# Fitting a nanobody to a deazaflavin-dependent oxidoreductase

How does a binder cover greasy side chains without stranding the polar groups between them? That is the problem at this site on a nitroreductase family deazaflavin-dependent oxidoreductase from Microbacteriaceae. Its strands, loops and helices mix aliphatic and aromatic residues with hydroxyls and backbone groups, which need hydrogen-bond partners once water is displaced.

Every structure here is computed, and every change in binding reflects a model's assessment of the interface rather than a measurement.

The target: MPPIERMLADVTGGRMQISSVFVPSLILTTRGAKSGLARDTVLMYTADGYGRAIVAGTNWAAPSHPAWTYNLLAHPEAEITVRGRRYVVRASVIDGDARDRVWRHLESQWPEYRAYERDSGRTARLFLLTLVRKLHG

The starting nanobody: QVQLVESGGGLVQAGGSLRLSCAASGSIRYIYVYGWYRQAPGKERELVAAIILEPGIKYYADSVKGRFTISRDNAKNTVYLQMNSLKPEDTAVYYCAADDVLSSSLYWGQGTQVTVSS

The predicted pose of the binder on its target:
Amino acid sequence: MPPIERMLADVTGGRMQISSVFVPSLILTTRGAKSGLARDTVLMYTADGYGRAIVAGTNWAAPSHPAWTYNLLAHPEAEITVRGRRYVVRASVIDGDARDRVWRHLESQWPEYRAYERDSGRTARLFLLTLVRKLHG
Amino acid sequence: QVQLVESGGGLVQAGGSLRLSCAASGSIRYIYVYGWYRQAPGKERELVAAIILEPGIKYYADSVKGRFTISRDNAKNTVYLQMNSLKPEDTAVYYCAADDVLSSSLYWGQGTQVTVSS
Repeated sequence: MPPIERMLADVTGGRMQISSVFVPSLILTTRGAKSGLARDTVLMYTADGYGRAIVAGTNWAAPSHPAWTYNLLAHPEAEITVRGRRYVVRASVIDGDARDRVWRHLESQWPEYRAYERDSGRTARLFLLTLVRKLHG
Repeated sequence: QVQLVESGGGLVQAGGSLRLSCAASGSIRYIYVYGWYRQAPGKERELVAAIILEPGIKYYADSVKGRFTISRDNAKNTVYLQMNSLKPEDTAVYYCAADDVLSSSLYWGQGTQVTVSS
């Protein structure tokens, strides 16, 4: 079965290439924690093997968590859109001892990424997005 | 449809500074990255700096690190390139570029000339 990285290679044709790394981005559609209404956010993600991606709530090093992280905590089933293809995913929190390993993984693609967490003065929320099913297909 | 309009280029002495602006308009909701490219005479176009809008990560080519700063004014949908300590080798046409999650190709501005005299 192809890993999510192979799907990303197909999606990144013609996109901005930063150094030797493509900037993989998606539209994350969450359910508003208070409103219940669909909320779209454009995020960079990091592939983490077959059907898995990591997103980080660094929020430009702002002191507050981004709204989508509250939404995922309240409603962990979400949708992602990548180049017009839609998927249902389930978010799980990355916490504890796994955080350091995950940050090393993120920084292998994007050096100094964790500096945004340090500059924010908070612990950034990290989520693993796991593929549940493909929509429309 | 995305329109990118650069401004701020010109002639400057070595060691001087310039600030380039890129105003973005149109269907910009799903743009995830803006970049500044440059093309010097006789050279291929190269990425100079980029800003990834979420999470706000900035990238710089090695040749400009410590001298150039990319930034964005969210309220004005404008991306800036502050260029300090300019060198003659920074002479180039500078282009603003953007990519969105939905499109298959980059959006480009028309370019602005930067000339650094010794």

Numbering runs sequentially along each chain, not by an antibody scheme. Each candidate carries mutations to the best nanobody so far, called the template.

## 1. What does leucine 102 to arginine do?

Leu102, in the nanobody's CDR3 loop, rests against Ile27 on a target strand. The mutation is predicted to be harmless but no improvement, so the template stays. Arginine only grazes target Arg15 and Ile27, while binder Tyr32 and Asp99 gain packing that may offset the loss.

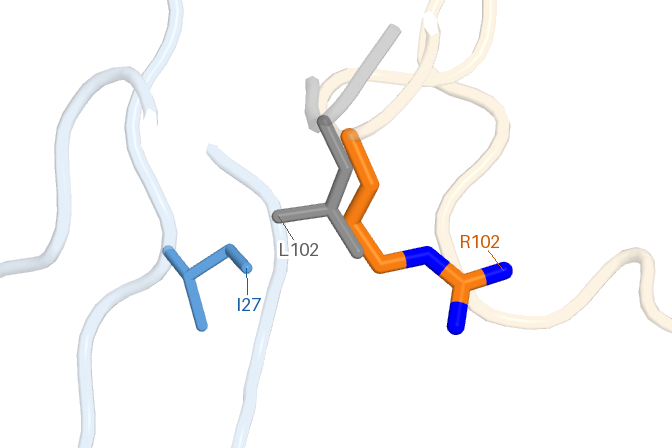
Leucine 102 to arginine beside target Ile27, with the old side chain gray, the new one orange and the target blue. Only one of the repeated predictions is pictured each time, with dashes for its possible hydrogen bonds; the text follows the consensus of the predictions, so the two can differ.

## 2. How does tyrosine 34 to glycine fare?

Tyr34, in CDR1, only brushes target Met16. Predicted affinity decreases, and the candidate has no reliable binding pose. So faint a contact hardly explains this; perhaps the ring supports the nanobody's own structure.

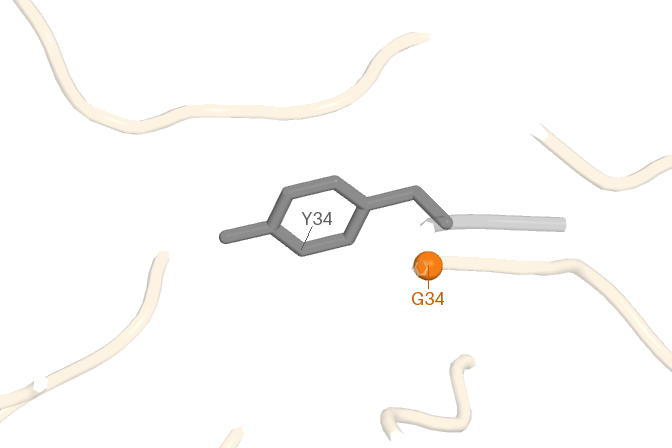
Tyrosine 34 to glycine, with no target residue near enough to draw.

## 3. What about tyrosine 32 to tryptophan, leucine 53 to asparagine and proline 55 to threonine?

Tyr32, in CDR1, lies against target Val23 and Ser25. In CDR2, Leu53 packs against target Trp60 and Pro55 against target Met44 and Tyr113, and both hydrogen-bond to Trp60 through their backbones. Together, the mutations are predicted to destabilize the complex. No dependable pose emerges, and the blame cannot be divided.

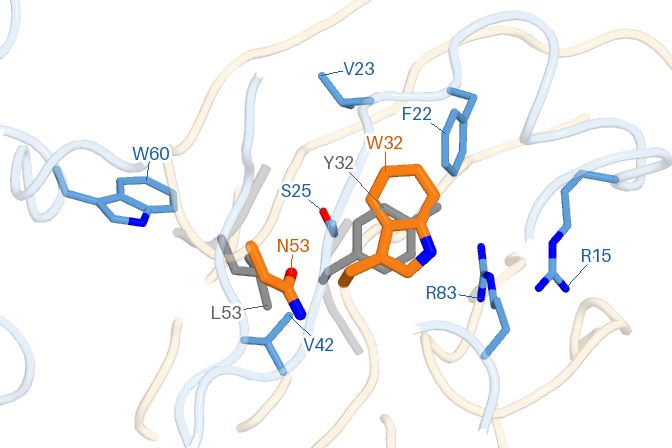
Tyrosine 32 to tryptophan and leucine 53 to asparagine, with target Val23, Ser25 and Trp60.

## 4. What happens with tyrosine 32 to asparagine?

This time the ring touching target Val23 and Ser25 is replaced on its own. Predicted affinity increases, and the candidate becomes the template.

Asn32 hydrogen-bonds to target Ser25 and meets target Val42 and Leu43. Elsewhere, CDR2 gains hydrogen bonds to target Trp68 and Thr58 and loses one to Tyr116. A compact amide probably suits this spot because it can partner the serine hydroxyl that the ring merely covered.

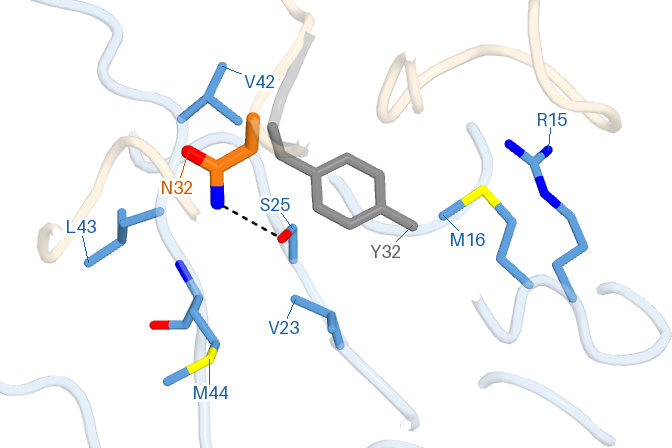
Tyrosine 32 to asparagine among target Val23, Ser25, Val42 and Leu43.

## 5. What comes of asparagine 32 to histidine, isoleucine 51 to glycine and proline 55 to arginine?

Asn32 bonds to target Ser25, Ile51 in CDR2 leans on target Trp60, and Pro55 makes backbone hydrogen bonds with target Thr58, Asn59 and Trp60. The predicted effect is strongly negative, with no trustworthy pose. Lost packing or a long, charged arginine could disturb CDR2, but no mutation is tested alone.

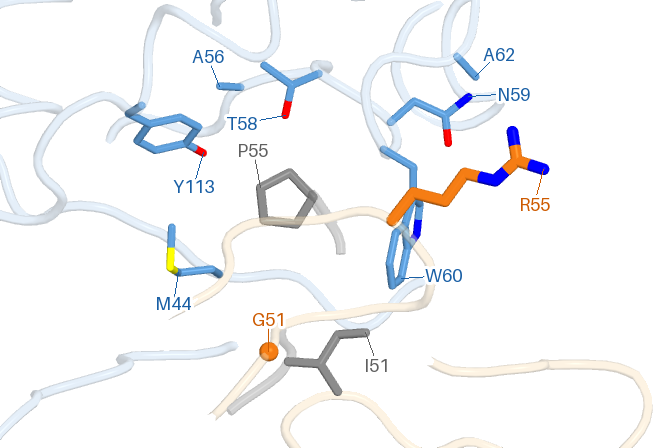
Proline 55 to arginine and isoleucine 51 to glycine, laid onto the template's pose near target Met44, Trp60 and Tyr113.

## 6. What does isoleucine 57 to methionine change?

Ile57, in CDR2, sits among target Met44, Trp110, Tyr113 and Tyr116. The mutation is predicted to stabilize the complex and is carried forward.

Met57 keeps the aromatic partners, while binder Asn32 and Tyr59 gain packing against target Ser25 and Ser19, respectively. A flexible, unbranched chain with a polarizable sulfur may settle more comfortably against the rings.

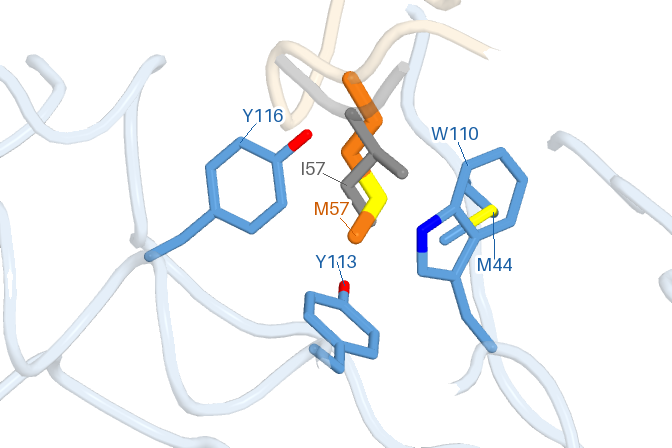
Isoleucine 57 to methionine with target Met44, Trp110, Tyr113 and Tyr116.

## 7. How does proline 55 to leucine turn out?

Pro55 touches target Met44 and Tyr113 and pairs its backbone with that of target Asn59 and Trp60. Predicted affinity decreases sharply, and the nanobody cannot be placed with confidence. Hydrophobicity seems insufficient here: leucine may be the wrong shape, or may favor a different turn in the loop.

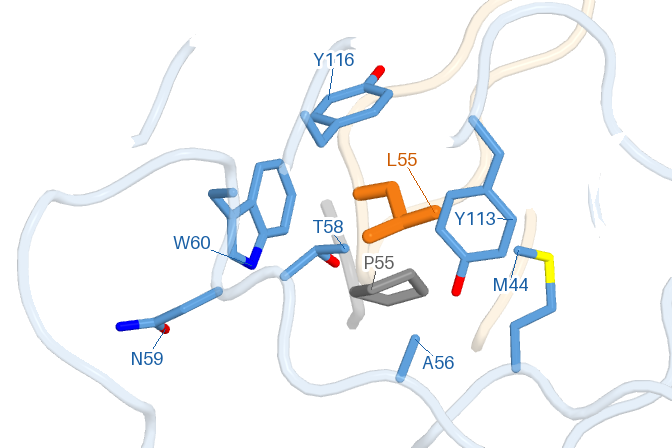
Proline 55 to leucine near target Met44, Asn59, Trp60 and Tyr113.

## 8. What follows from tyrosine 30 to tryptophan?

Tyr30, in CDR1, covers target Ile27 and Val42 and hydrogen-bonds to target Asp40. The predicted effect is neutral, and tyrosine stays. Tryptophan lies against Ile27 and Asp40 without the hydrogen bond, suggesting that an aromatic surface is enough at this position.

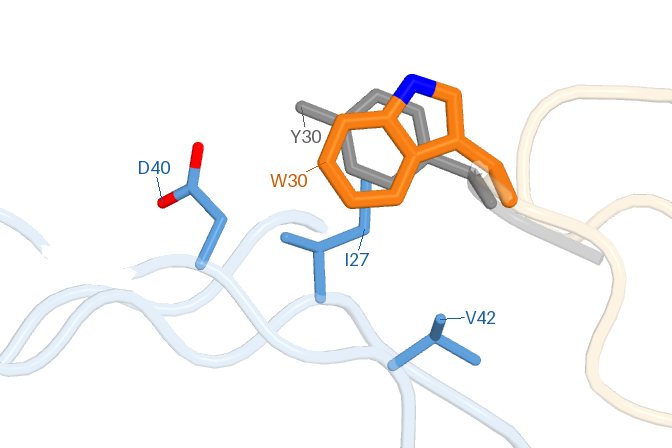
Tyrosine 30 to tryptophan beside target Ile27, Asp40 and Val42.

## 9. What about glutamate 54 to glutamine with methionine 57 to isoleucine?

Glu54, in CDR2, touches target Leu43 and bonds to target Trp68 and the Met44 backbone; Met57 occupies the aromatic cluster. Predicted affinity is about unchanged, as is the template.

Gln54 keeps the backbone pairing but trades target Trp68 for Asn59, and Ile57 lacks the contact with target Tyr116. Since methionine was favored earlier, the mutations may offset each other.

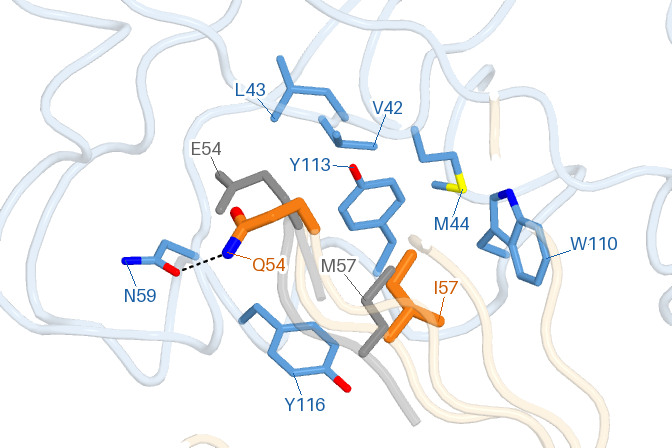
Glutamate 54 to glutamine and methionine 57 to isoleucine, with target Leu43, Asn59, Trp110 and Tyr116.

## 10. What does leucine 106 to phenylalanine do?

Leu106, in CDR3, contacts target Arg15 and Met16. The swap is predicted to be harmless, without a gain, and is not adopted. Phenylalanine finds no lasting partner on the target, so leucine's contacts probably contribute little.

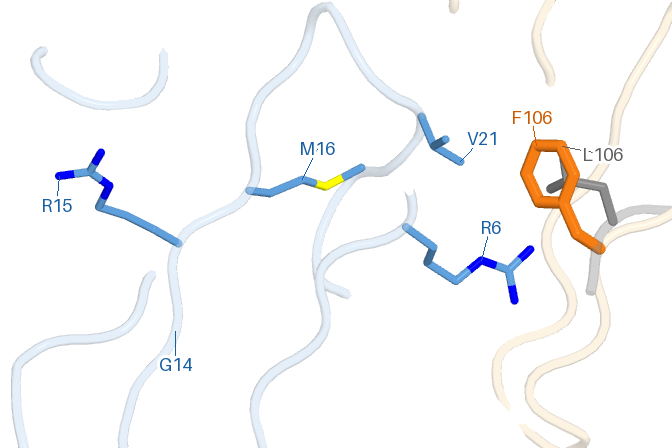
Leucine 106 to phenylalanine near target Arg15, Met16 and Val21.

## 11. How do alanine 50 to tyrosine and proline 55 to asparagine fare together?

Ala50, in CDR2, touches target Ile18, while Pro55 holds target Met44, Tyr113 and the backbone around Trp60. The pair is predicted to be helpful and makes a new template.

The pose shifts. Tyr50 reaches target Val23, Asn55 preserves the backbone bond to target Trp60, and binder Glu54 gains hydrogen bonds to Trp60 and the Met44 backbone. Some packing against target Met16, Ile18 and Trp110 disappears. Asparagine readily adopts turn conformations and may accommodate this reseating, though neither mutation can claim the credit alone.

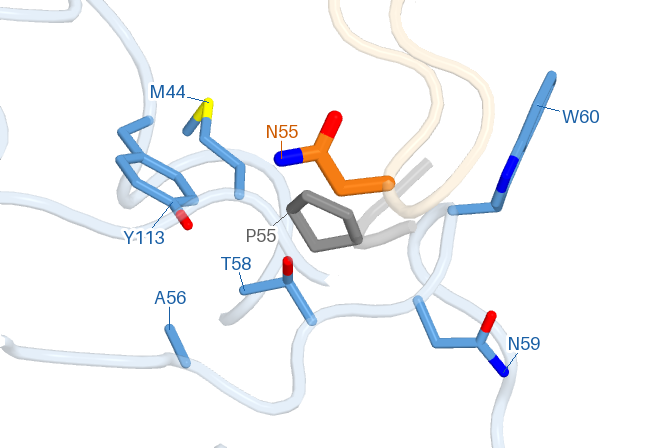
Proline 55 to asparagine with target Met44, Asn59, Trp60 and Tyr113.

## 12. What comes of tyrosine 30 to glycine, asparagine 32 to aspartate and leucine 106 to tyrosine?

Tyr30 engages target Ile27, Val42 and Asp40, Asn32 bonds to target Ser25, and Leu106 now only skims the target loop around Ser20. The combination is predicted to be very harmful and yields no reliable pose. Removing a ring and burying a negative charge are both plausible causes.

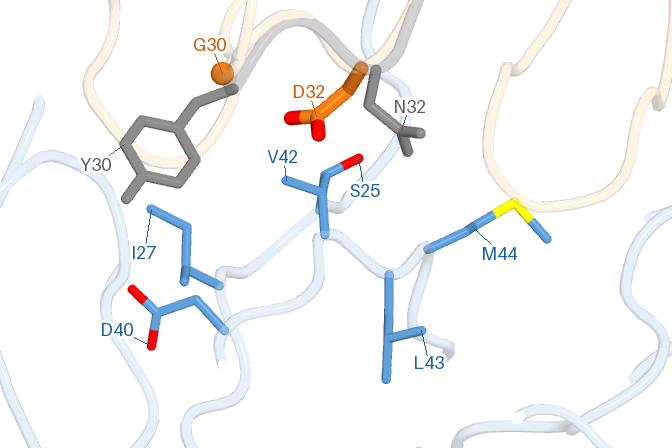
Asparagine 32 to aspartate and tyrosine 30 to glycine, laid onto the template's pose beside target Ser25, Ile27, Asp40 and Val42.

## 13. What happens with asparagine 32 to alanine and glycine 56 to asparagine?

Asn32 nestles against target Ser25 and Val42, and the backbone of Gly56, in CDR2, bonds to target Tyr116. These mutations are predicted to destabilize the complex severely.

Ala32 scarcely reaches either partner. Asn56 lies against target Trp60, and binder Asn55 loses its backbone bond to that residue. Alanine cannot replace the amide's hydrogen bond, and the turn may need glycine's flexibility; either could matter.

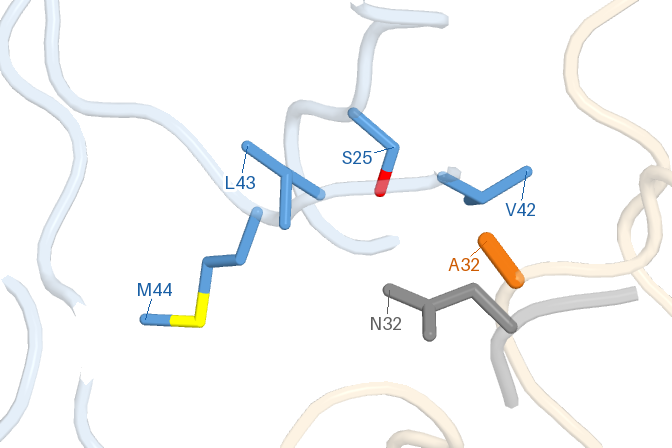
Asparagine 32 to alanine with target Ser25, Val42, Leu43 and Met44.

## 14. What does asparagine 55 to aspartate change?

Asn55 pairs backbone to backbone with target Trp60. Predicted affinity decreases steeply, leaving no credible pose. Because the side chains are nearly the same shape, the likely cause is aspartate's charge, which is costly to pull out of water, or the loss of the amide's hydrogen-bond donor.

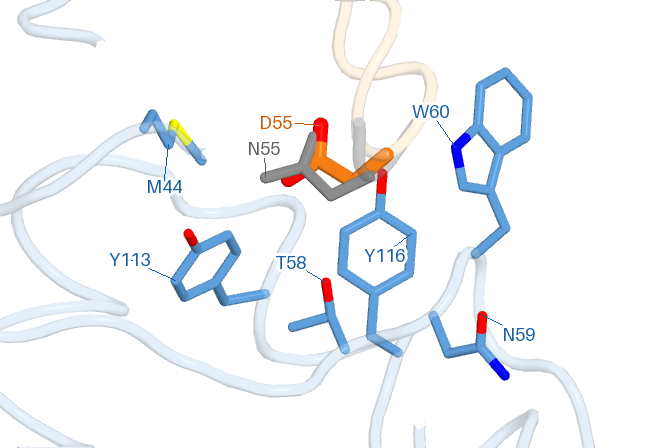
Asparagine 55 to aspartate near target Met44, Trp60, Tyr113 and Tyr116.

## 15. What about valine 101 to arginine, serine 103 to tyrosine and serine 104 to aspartate?

In CDR3, Val101 lies along target Ser25, Leu26 and Ile27. The Ser103 backbone bonds to target Arg83, and Ser104 grazes target Arg15 and Arg83. The predicted effect is negative.

Arg101 bonds to target Ser20 and touches Ser25 and Val42, but Tyr103 has no steady partner and Asp104 makes only glancing contact. The new interactions may not repay the lost strand packing and Arg83 bond.

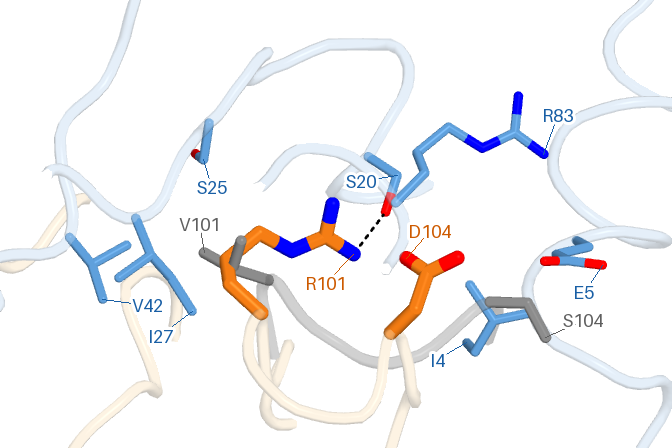
Valine 101 to arginine and serine 104 to aspartate, with target Ser20, Ser25, Ile27 and Arg83.

## 16. How do tyrosine 50 to methionine, glutamate 54 to serine and leucine 106 to phenylalanine turn out?

Tyr50 touches target Val23. Glu54 packs against target Val42 and Leu43 and bonds to Met44 and Trp60, while Leu106 hardly reaches the target. The predicted effect is positive, and all three mutations enter the template.

Met50 spans target Val21, Val23 and Trp110, Ser54 keeps the bond to the target Met44 backbone, and Phe106 has no steady contact. Binder Tyr59 now packs against target Trp110 and Pro111 and bonds to the latter's backbone, although binder Met57 lets go of Trp110. Better filling of this hydrophobic patch may explain the gain, but no mutation is isolated.

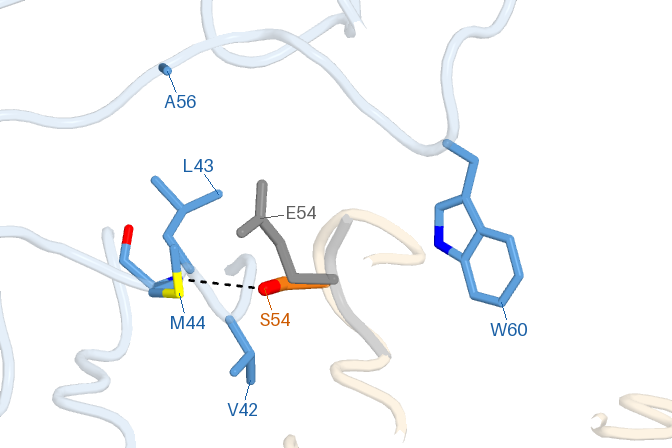
Glutamate 54 to serine beside target Val42, Leu43, Met44 and Trp60.

## 17. What follows from isoleucine 52 to tryptophan?

Ile52, in CDR2, sits against target Val23 and Met44. The mutation is predicted to be very harmful. Tryptophan exchanges Met44 for target Trp110, which binder Met50 and Tyr59 both lose, and the bond to target Pro111 also goes. Despite some contacts gained elsewhere, the large ring appears to crowd out its neighbors.

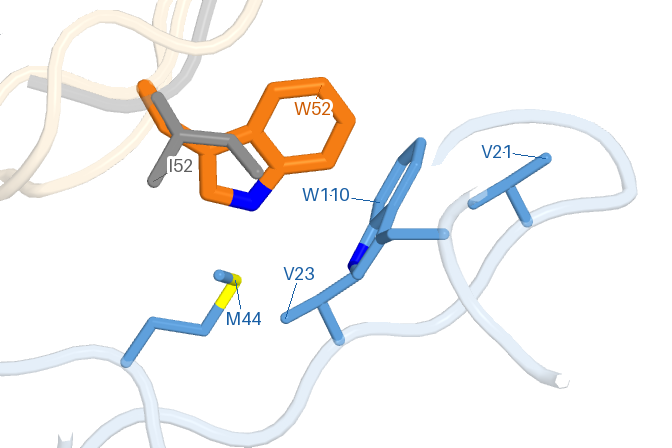
Isoleucine 52 to tryptophan among target Val21, Val23, Met44 and Trp110.

## 18. What about serine 54 to glutamate, lysine 58 to arginine and tyrosine 59 to phenylalanine?

In CDR2, Ser54 engages target Leu43 and Met44, Lys58 brushes target Tyr116, and Tyr59 holds target Trp110 and Pro111. Predicted affinity stays about level, and the template stands.

Glu54 keeps the bond to the Met44 backbone and adds target Val42, Arg58 remains peripheral, and Phe59 retains only Trp110. The tyrosine hydroxyl may be dispensable, or its loss may be compensated.

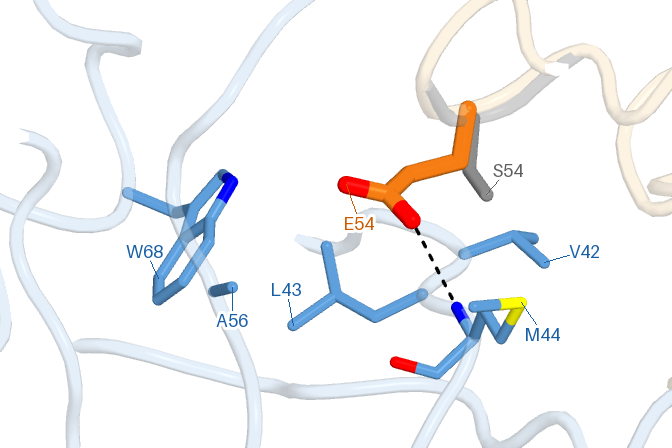
Serine 54 to glutamate with target Val42, Leu43, Met44 and Trp68.

## What does this target want from a binder?

The best design is candidate 16, whose predicted affinity is far above the starting nanobody's and whose interface is confidently modelled. It carries tyrosine 32 to asparagine, alanine 50 to methionine, glutamate 54 to serine, proline 55 to asparagine, isoleucine 57 to methionine and leucine 106 to phenylalanine.

Its sequence: QVQLVESGGGLVQAGGSLRLSCAASGSIRYINVYGWYRQAPGKERELVAMIILSNGMKYYADSVKGRFTISRDNAKNTVYLQMNSLKPEDTAVYYCAADDVLSSSFYWGQGTQVTVSS

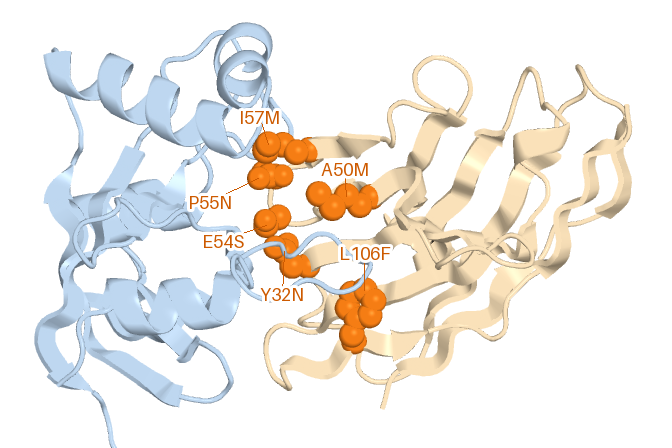
The final complex, with the target pale blue, the nanobody pale orange and side chains that differ from the start as orange spheres.

The predictions favor an interface centered on CDR2. Binder Met50, Ile52 and Met57 lay medium-sized hydrophobic side chains over target Val23, Met44 and the aromatic cluster, with a ring at binder position 59 against target Trp110. Binder Ile51 packs against target Trp60, while residues 53 to 56 hydrogen-bond to target Met44, Trp60 and Tyr116, largely through backbone groups. In that turn, position 54 accepts several polar residues, and asparagine followed by glycine is the favored arrangement at 55 and 56.

Along the target's strands, the predictions favor a small, neutral amide at binder position 32 to partner target Ser25, flanked by an aromatic residue at 30 and probably a compact hydrophobic one at 101. Binder positions 102 and 106 look more forgiving.

They argue against leucine or aspartate at 55, tryptophan at 52 and glycine at 34. Glycine at 30 or 51, or replacing the glycine at 56, also looks risky, though that evidence comes only from combined mutations.